The surface this binder covers is a patch of strands and loops with a mixed character. Strand residues His7, Ile9, Ser11, Trp15 and Arg18 give it greasy and aromatic ground, Tyr32 adds an aromatic ring from a helix, and the stretch from Lys55 to Ile59 brings charge: Lys55 and Arg58 are basic, Asp56 is acidic, and Gly57 between them has no side chain at all. The target is a DUF2188 domain-containing protein from Alphaproteobacteria. The binder is an antibody Fv, with its heavy chain called HC and its light chain LC, each numbered sequentially from its first residue. Everything here, structures and outcomes alike, is computed; nothing has been measured in an assay.

Target sequence: MASKGQHVIPSGGKWIVRRAGSLRASNTCNTYAEALSKATTIARNQGSGIFVHGKDGRIVRHIPVSKGGSKSK

Starting design, the first template: VH: EVQLQESGPSLVKPSQTLSLTCSVTGVSVTSKAWNWIRKFPGNKFEYMGYINEIEFVFYNPSLKSRISFTRDTSKNQFYLKLNSVTTEDTATYYCAIISEGIWGAGTTVTVSS VL: DVVMTQSPVSLPVSLGDQASISCRSSQSLDDEYGFYTLHWFLQKPGQSPKLLIYKVSNRASGVPDRFSGSGSGTDFTFKISRVEAEDLGVYFCFQTSHLPFTFGGGTKLEIK

The two are predicted to dock like this:
Amino acid sequence: MASKGQHVIPSGGKWIVRRAGSLRASNTCNTYAEALSKATTIARNQGSGIFVHGKDGRIVRHIPVSKGGSKSK
Amino acid sequence: EVQLQESGPSLVKPSQTLSLTCSVTGVSVTSKAWNWIRKFPGNKFEYMGYINEIEFVFYNPSLKSRISFTRDTSKNQFYLKLNSVTTEDTATYYCAIISEGIWGAGTTVTVSS
Amino acid sequence: DVVMTQSPVSLPVSLGDQASISCRSSQSLDDEYGFYTLHWFLQKPGQSPKLLIYKVSNRASGVPDRFSGSGSGTDFTFKISRVEAEDLGVYFCFQTSHLPFTFGGGTKLEIK
């Protein structure tokens, strides 16, 4: 699988949250903040990062996330 | 200076797989989001999708699961495969960096028996 | 998918005339952080597309100031203040606000 982690992708004023390798939209959020919160929860559980996409498909932000369970971010 | 050049077959038979290459000079294939776009007869463009600097892919749902993109860092190239082609896939295919307005010259592919 | 409707399909002009091309989208191209991702490009026969205007109103590098763009929401306009012979060809709008990106049907600028 290329590019592991959670992806936050803008589309039409909404935000898609998708795992790497998925071709189907799985979660659509109304705001960037909601999308980032959802992506953080999933990434923490998986010990993976978050990749924020720009409109042109480039990665504009990479947020490393510590593996979750009982501690910090 | 960044240049893009498409290459591949000009004629493909129905039901076969179309494979196209975009050769990149002037910048690393690992540094951009790379797009495929096609133009049908009659001035109709269709966005096909992208592969980006971390190999994340987006595919236009209109192409369903027929399409795939890959890249090769050592050759500084990225690729399009389109399975199970029909005459409706006859088009000029472009690779592009959309955000920079940089397009290849295009390659015309005819799907015909 | 967002449908982009471009008019007119053909625009005959005399050299030196003003030209105006309309592009309408089936959904707003506004987004919550204020970027309009509607662009205009020109394609001449046998040539690659040439970006002219990006993000509604910004001229691409090397594009003369006789080219301009405006609009918001669902209604966008491209203008050439004084048409020159090198301006002839087919003009397209396209949007990068909604995935998948979509294109207008083109407007052929030609001498009458």
């Amino acid at each position: 699988m290329a590019s592991k982690g959670q992806h936050v992708i803008p589309s039409g004023g909404k935000w898609i949250v998708r795992r790497a390798g998925s071709l189907r939209a799985s979660n659509t959020c109304n705001t960037y903040a909601e999308a980032l919160s959802k992506a953080t929860t999933i990434a923490r559980n998986q010990g993976s990062g978050i990749f924020v996409h720009g409109k042109d498909g480039r990665i504009v932000r990479h947020i490393p996330v510590s593996k979750g369970g009982s501690k910090s971010k | 200076e960044v240049q893009l050049q498409e290459s591949g077959p000009s004629l493909v038979k129905p039901s076969q797989t179309l494979s196209l290459t975009c050769s990149v000079t002037g910048v690393s294939v690992t540094s951009k989001a790379w797009n495929w776009i096609r133009k049908f007869p009659g001035n109709k463009f269709e966005y096909m999708g992208y592969i980006n600097e971390i190999e994340f892919v987006f595919y236009n749902p209109s192409l369903k699961s027929r399409i795939s993109f890959t890249r090769d860092t050592s050759k500084n190239q990225f690729y399009l495969k389109l399975n199970s082609v029909t005459t409706e896939d006859t088009a000029t295919y472009y690779c592009a960096i959309i955000s920079e307005g940089i397009w290849g010259a295009g390659t015309t592919v005819t799907v015909s028996s | 998918d967002v449908v982009m409707t471009q008019s007119p399909v053909s625009l005959p002009v005399s050299l030196g005339d003003q030209a105006s091309i309309s592009c309408r989208s089936s959904q707003s191209l506004d987004d919550e952080y204020g970027f309009y991702t509607l662009h205009w490009f020109l394609q001449k026969p046998g040539q690659s597309p040439k970006l002219l205007i990006y993000k509604v109103s910004n001229r691409a590098s090397g594009v003369p100031d006789r080219f301009s763009g405006s609009g918001s929401g669902t209604d966008f306009t491209f203008k050439i203040s004084r048409v020159e012979a090198e301006d002839l060809g087919v003009y397209f709008c396209f949007q990068t606000s909604h995935l998948p990106f979509t294109f207008g049907g083109g407007t052929k600028l030609e001498i009458k």

In the starting model, HC lies over the Lys55–Ile59 stretch and the strands beside it, mostly through CDR-H2. LC reaches Gly12, Trp15 and Lys55 through CDR-L1 and CDR-L3.

The first variant carries two CDR-H3 substitutions, HC Ser99→Tyr and HC Glu100→Trp. It is predicted to bind about as well as the template, which stays in place. Ser99 hydrogen-bonds to target Asp56 and rests against it. Tyr99 keeps the packing, extends it to target Lys55, and hydrogen-bonds to that residue's backbone instead. Position 100 has no steady contact before or after. One polar contact seems to stand in for another, while HC Ala33 loses its packing on target Arg58.

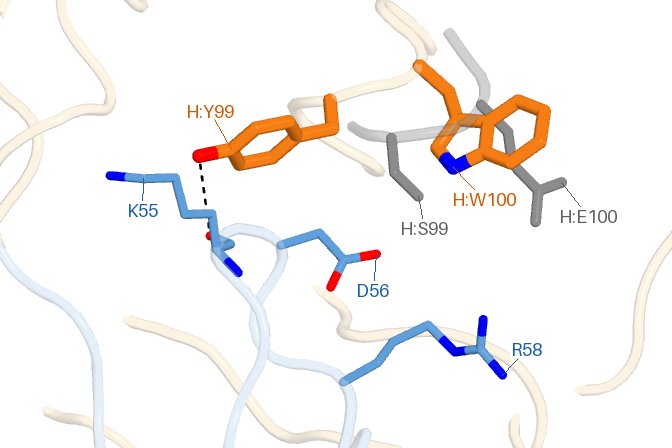
HC Ser99→Tyr and Glu100→Trp near target Lys55, Asp56 and Arg58, with the old side chains in gray, the new ones in orange and the target in blue. These views use one predicted model apiece and draw its polar contacts as dashes; the text goes by what most predictions agree on, which may be fewer bonds.

Next come two CDR-H2 substitutions, HC Tyr50→Ser and HC Val57→Tyr. This variant is predicted to bind worse, and the template is kept. Tyr50 hydrogen-bonds to target His53 and packs on Gly57, whereas Val57 has no steady contact to lose. The model does not settle on a placement for the variant, so its new contacts cannot be read. Serine has no ring to cover Gly57, which may be part of the cost, though the pair is not separated here.

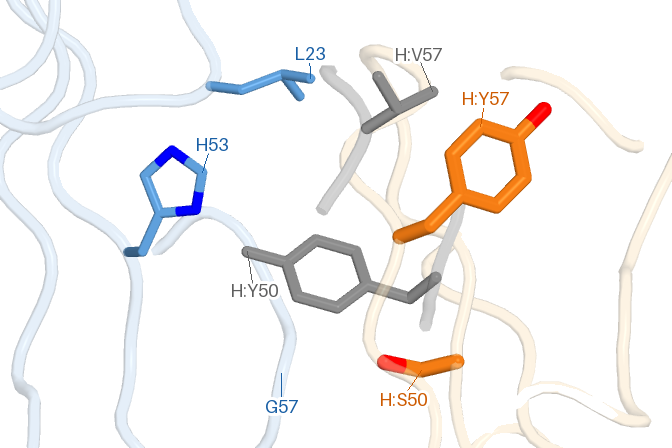
HC Tyr50→Ser and Val57→Tyr near target Leu23, His53 and Gly57.

Another variant combines HC Tyr50→Trp and HC Tyr59→Val in CDR-H2 with LC Asp31→Ile in CDR-L1 and LC Thr96→Ser in CDR-L3. It too is predicted to bind worse than the template, which does not change. Tyr59 packs on target Leu23, Asp31 forms a salt bridge with target Lys55, and Thr96 only grazes that lysine. The modelled pose is again uncertain. Isoleucine cannot pair with a lysine's charge, and tryptophan lacks tyrosine's hydroxyl; either loss might matter, and the group leaves them entangled.

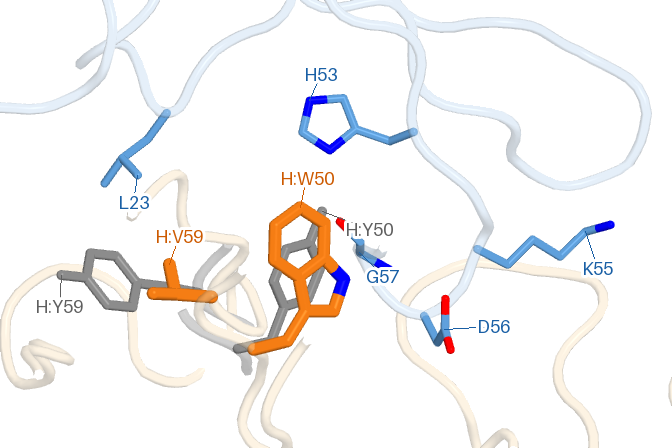
HC Tyr50→Trp and Tyr59→Val near target Leu23, His53, Lys55, Asp56 and Gly57.

The following variant brings together HC Ile54→Val in CDR-H2, HC Ser99→Gly and HC Glu100→Gly in CDR-H3, and LC Tyr33→Ile in CDR-L1. Its predicted binding is level with the template's, and nothing is carried forward. Val54 keeps the backbone hydrogen bonding to target Ser3 and the packing on Ser3, Phe51 and Ile59, as might be expected from a side chain only slightly smaller and just as greasy. Gly99 has little more than a touch on Asp56, and Ile33 loses the packing Tyr33 has on target Trp15. HC Asn52 gains packing on Ile59 as HC Glu53 gives it up, and LC Ser97 drops its backbone hydrogen bond to Lys55.

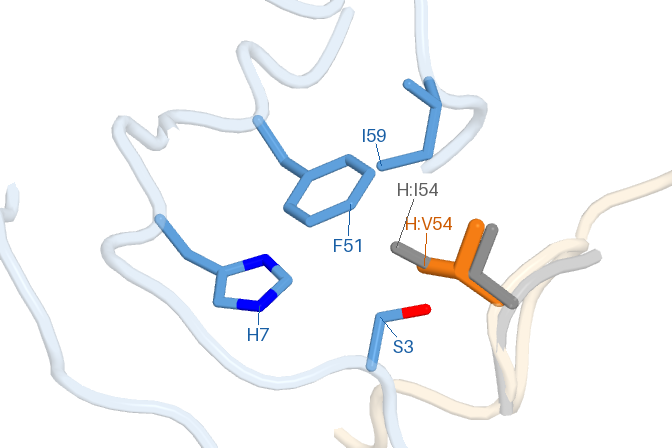
HC Ile54→Val near target Ser3, His7, Phe51 and Ile59.

HC Ser99→Gly returns in a variant with three CDR-L1 substitutions, LC Asp31→Pro, LC Tyr33→Met and LC Thr37→Ser. The prediction is once more about equal to the template, which remains. Gly99, Pro31 and Met33 make no steady contact, and Ser37 has only a faint one with Lys55. LC Glu32 also lets go of target Trp15, and LC Ser97 of Lys55. Yet LC Asp30 now forms a salt bridge with Lys55, so a neighboring acid may make up for the loss of Asp31.

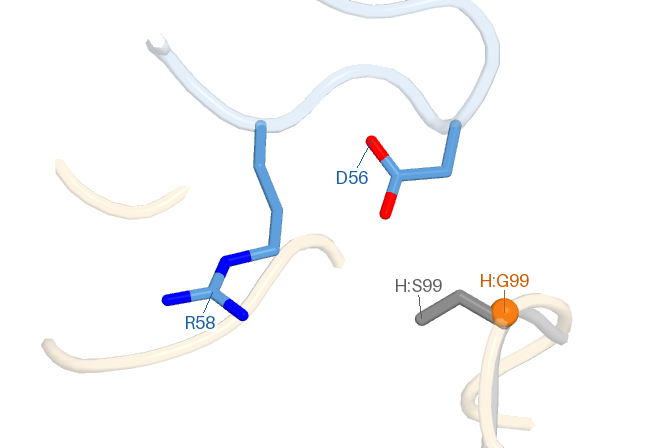
HC Ser99→Gly near target Asp56 and Arg58.

A single CDR-H2 substitution follows: HC Asn52→Val. The variant is predicted to bind worse, so the template holds. Asn52 uses its side chain to hydrogen-bond to the backbone of target Gly57. Valine is close in size but nonpolar, and cannot make that bond. This is the likely reason for the drop, although the model gives no dependable pose in which to check it.

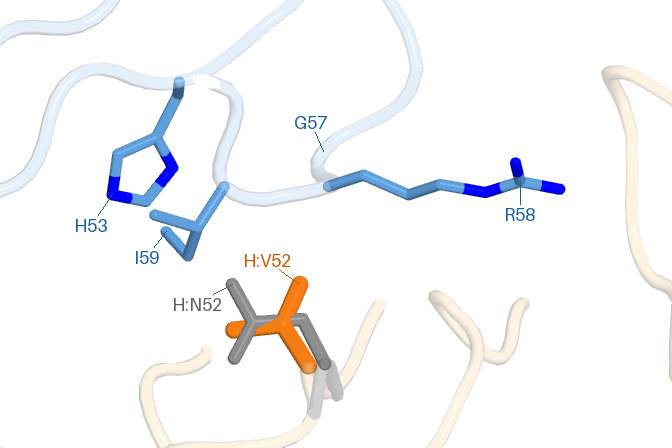
HC Asn52→Val, laid onto the earlier design's pose, near target His53, Gly57, Arg58 and Ile59.

HC Tyr50→Phe, also alone, removes only a hydroxyl group. Even so, the variant is predicted to bind worse, and the template is retained. Phenylalanine keeps the ring that can cover Gly57 but cannot hydrogen-bond to target His53 as Tyr50 does. That lost bond is the simplest explanation, with the new placement itself left unclear.

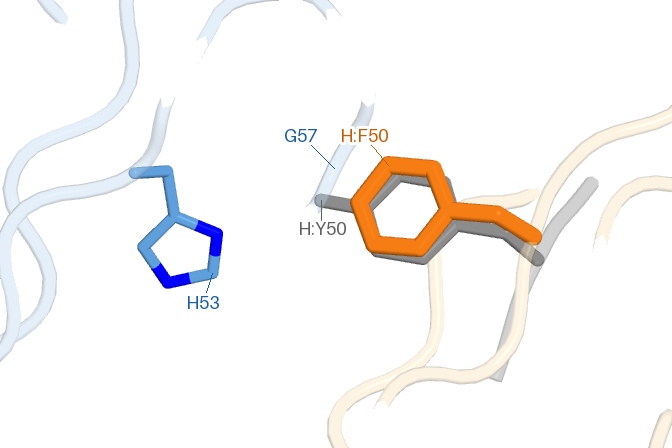
HC Tyr50→Phe near target His53 and Gly57.

The next variant holds HC Glu53→Phe and HC Ile54→Leu in CDR-H2, LC Asn58→Glu in CDR-L2 and LC His98→Gly in CDR-L3. Its predicted binding is worse, and it is set aside. Glu53 packs on target Arg58 and Ile59 and hydrogen-bonds to the backbone of Ile59; phenylalanine gives up both the negative charge and that bond. Ile54 packs on Ser3, Phe51 and Ile59, His98 packs on Gly12, and Asn58 touches nothing steadily. Losing the acid beside Arg58 could well hurt, but no variant tests it alone, and the pose is not reliable.

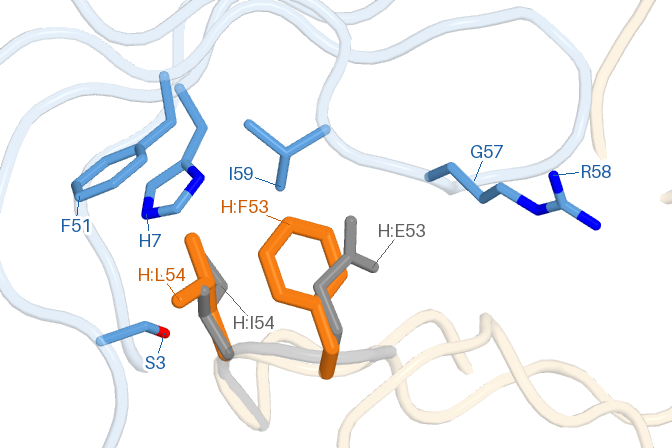
HC Ile54→Leu and Glu53→Phe, laid onto the earlier design's pose, near target Ser3, His7, Phe51, Gly57, Arg58 and Ile59.

HC Ser99→Tyr is now tried by itself. It is predicted to bind neither better nor worse than the template, which stands. Tyr99 still packs on target Asp56 but no longer hydrogen-bonds to it, and LC Glu32 loses its contacts with Trp15. The contacts do not explain why these losses cost nothing.

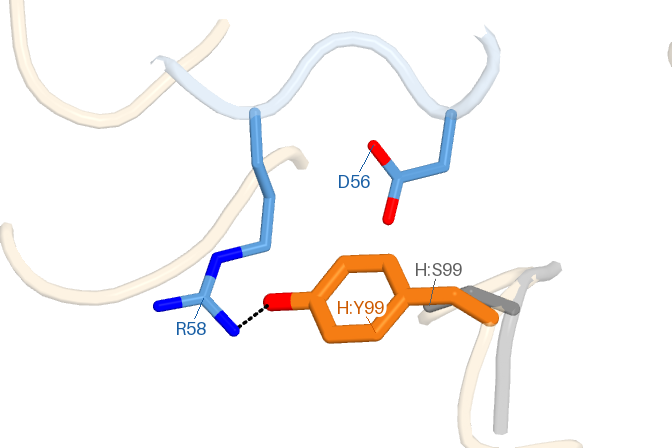
HC Ser99→Tyr near target Asp56 and Arg58.

Four HC substitutions make up the next variant: Lys32→Asn in CDR-H1, and Glu53→Asp, Phe56→Leu and Tyr59→Asp in CDR-H2. It is predicted to bind worse, leaving the template as it was. Lys32 sits near target Arg58, a like charge, so its removal might have helped. Phe56, however, packs on His7, Ile9, Arg18 and His53, and leucine offers no aromatic ring there. Which change does the damage cannot be told, since the model finds no firm pose.

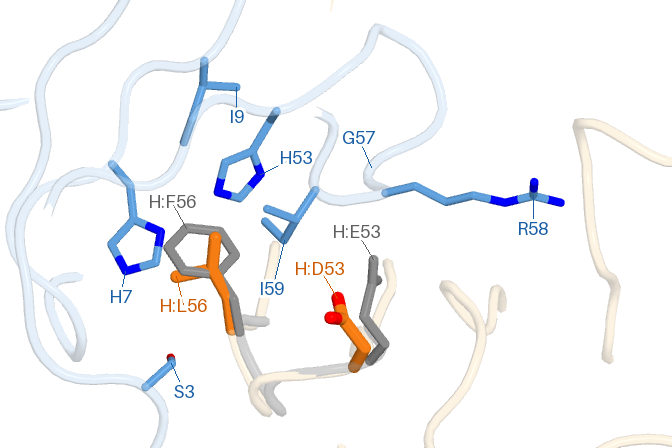
HC Glu53→Asp and Phe56→Leu, laid onto the earlier design's pose, near target Ser3, His7, Ile9, His53, Gly57, Arg58 and Ile59.

HC Tyr50→Gln, HC Ile54→Ser, HC Ser99→Tyr and LC His98→Thr come together in another variant. The prediction is worse binding, and the template is unchanged. Tyr99 is neutral by itself, so the trouble probably lies among the others. Glutamine is polar but has no ring, and serine is too small and polar to replace Ile54's greasy packing. No trustworthy pose shows what takes their place.

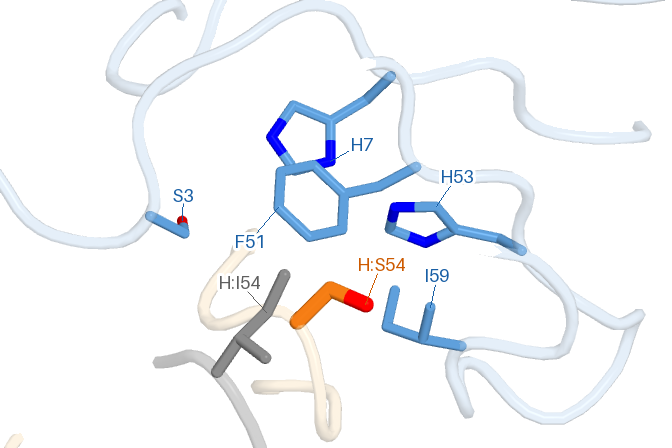
HC Ile54→Ser, laid onto the earlier design's pose, near target Ser3, His7, Phe51, His53 and Ile59.

With LC Tyr33→Glu in CDR-L1 and LC His98→Gly in CDR-L3, predicted binding is essentially unchanged, and so is the template. Glu33 loses the packing on target Trp15, and Gly98 keeps only a light touch on Ser11 and Gly12. Both original contacts appear dispensable in this pose.

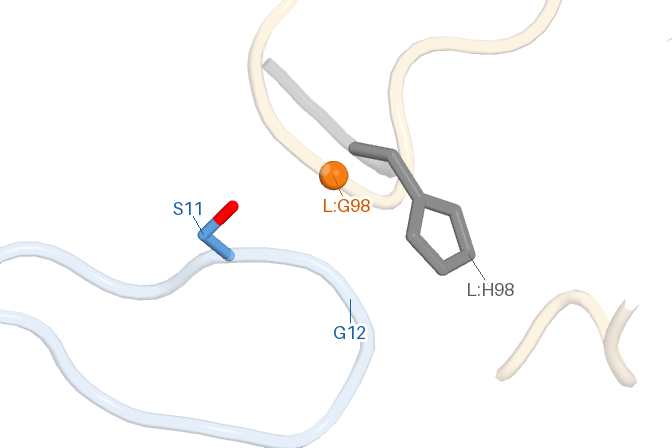
LC His98→Gly near target Ser11 and Gly12.

The variant with HC Tyr50→Phe and HC Ile54→Val, both in CDR-H2, is predicted to bind worse than the template, which is kept. Phe50 alone has the same result, while Val54 appears in a variant that holds level. The missing hydroxyl at position 50 is therefore the likelier cause, though the pose is unresolved.

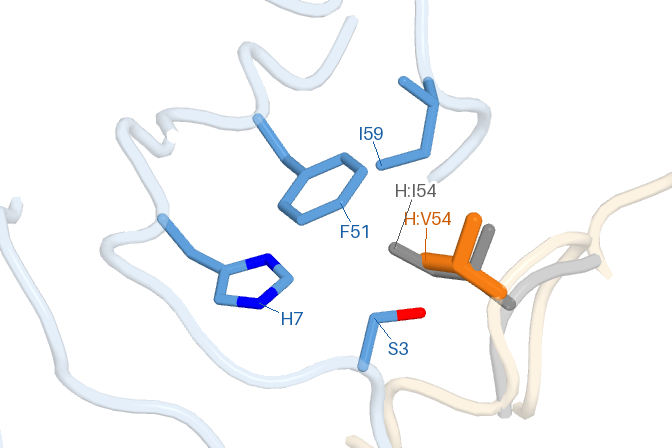
HC Ile54→Val near target Ser3, His7, Phe51 and Ile59.

LC Tyr33→Asn in CDR-L1 is paired with LC Leu99→Glu in CDR-L3. This variant is predicted to bind far better, and it becomes the template. The modelled pose shifts. Asn33 has no steady contact, while Glu99 lightly touches Pro10, Ser11, Gly12 and Lys55, where Leu99 had a backbone hydrogen bond to Ser11. On HC, Tyr50 gives up its bond to His53 but packs on Asp56, Asn52 packs on Gly57, and Lys32 is no longer close to Arg58. An acid near Lys55 is a plausible source of the gain, but the two substitutions are never separated.

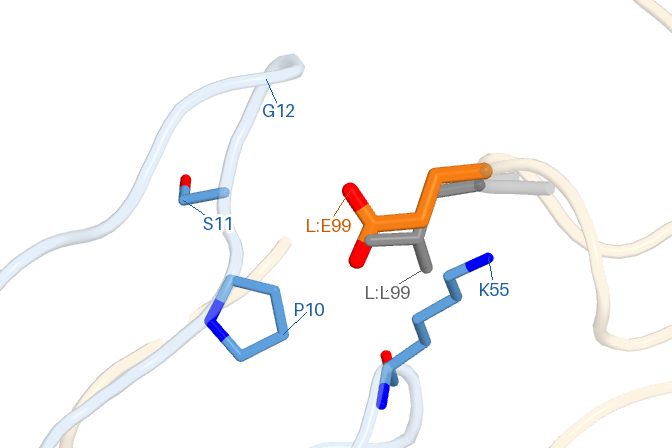
LC Leu99→Glu, with the old binder laid onto the new pose, near target Pro10, Ser11, Gly12 and Lys55.

On this new template, LC Phe101→Leu in CDR-L3 is predicted to bind better, and is carried forward. Phe101 packs on target Lys55 and Asp56; Leu101 keeps only Lys55. In exchange, HC Asn35 hydrogen-bonds to the backbone of Asp56 and HC Ile98 packs on that residue. The smaller side chain may make room for HC to come closer. HC Glu53 loses its bond to the backbone of Ile59, so the gain has a price.

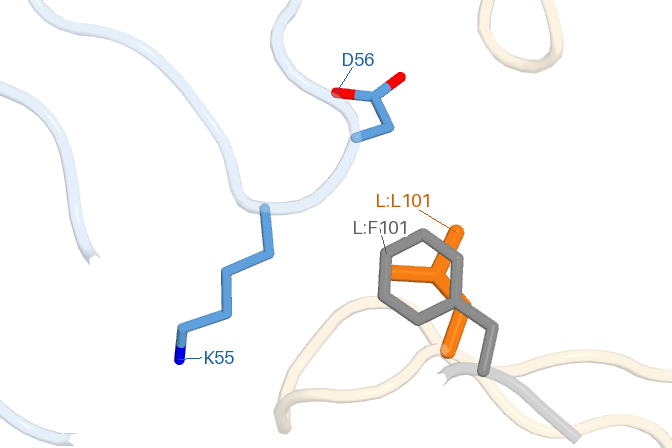
LC Phe101→Leu near target Lys55 and Asp56.

HC Ser31→Arg in CDR-H1 joins three CDR-L1 substitutions, LC Asp30→Leu, LC Asn33→Tyr and LC Thr37→Glu. The variant is predicted to bind better than the template and replaces it. Arg31 and Leu30 make no steady contact. Tyr33 packs on Trp15, Tyr32, Val52 and Val60 and hydrogen-bonds to the backbone of His53, where Asn33 reached only Tyr32. Glu37 forms a salt bridge with Arg58, and LC Glu32 forms one with Lys55. An aromatic ring on greasy ground and acids facing bases both suit this site, but their shares in the gain are unknown.

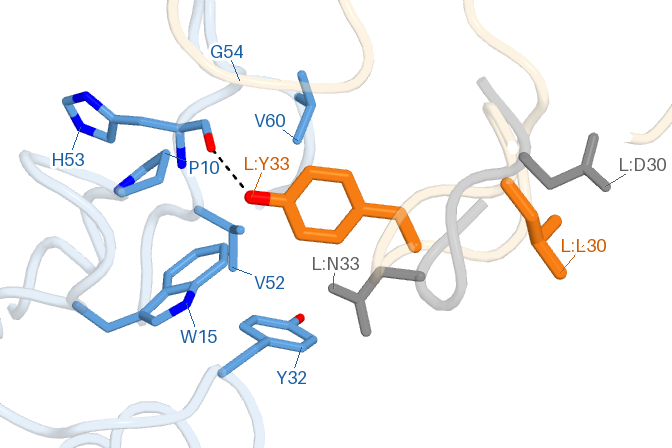
LC Asn33→Tyr and Asp30→Leu near target Pro10, Trp15, Tyr32, Val52, His53, Gly54 and Val60.

This last variant is the best design overall, predicted to bind far better than the starting one: VH: EVQLQESGPSLVKPSQTLSLTCSVTGVSVTRKAWNWIRKFPGNKFEYMGYINEIEFVFYNPSLKSRISFTRDTSKNQFYLKLNSVTTEDTATYYCAIISEGIWGAGTTVTVSS VL: DVVMTQSPVSLPVSLGDQASISCRSSQSLLDEYGFYELHWFLQKPGQSPKLLIYKVSNRASGVPDRFSGSGSGTDFTFKISRVEAEDLGVYFCFQTSHEPLTFGGGTKLEIK

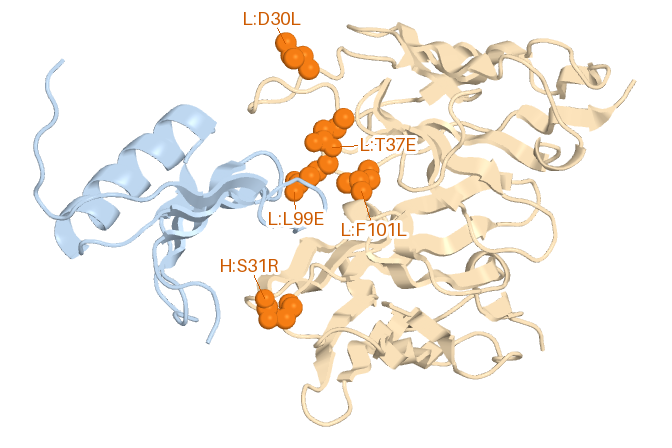
The whole final complex, with the target in pale blue, the binder in pale orange and the side chains that differ from the start as orange spheres.

The predictions favor a binder that answers this target's bases with acids and its greasy ground with rings. On LC, that means glutamate at 32, 37 and 99, near Lys55 and Arg58, and tyrosine at 33, which matters little in the first pose but makes broad contact in the final one. Leucine is favored over phenylalanine at LC 101. On HC, position 50 calls for tyrosine: Phe alone is predicted to be worse, and Ser, Trp and Gln all appear in weaker variants, although all were tried before the pose shifted. Position 52 needs a polar side chain such as asparagine to reach the Gly57 backbone. Position 54 seems to accept Ile or Val, and keeping Phe56 and Glu53 looks prudent, though neither is tested alone. HC Ser99 tolerates change. What to avoid is a nonpolar residue at HC 52, the loss of either ring or hydroxyl at HC 50, and, as a matter of general chemistry, extra positive charge beside Lys55 or Arg58.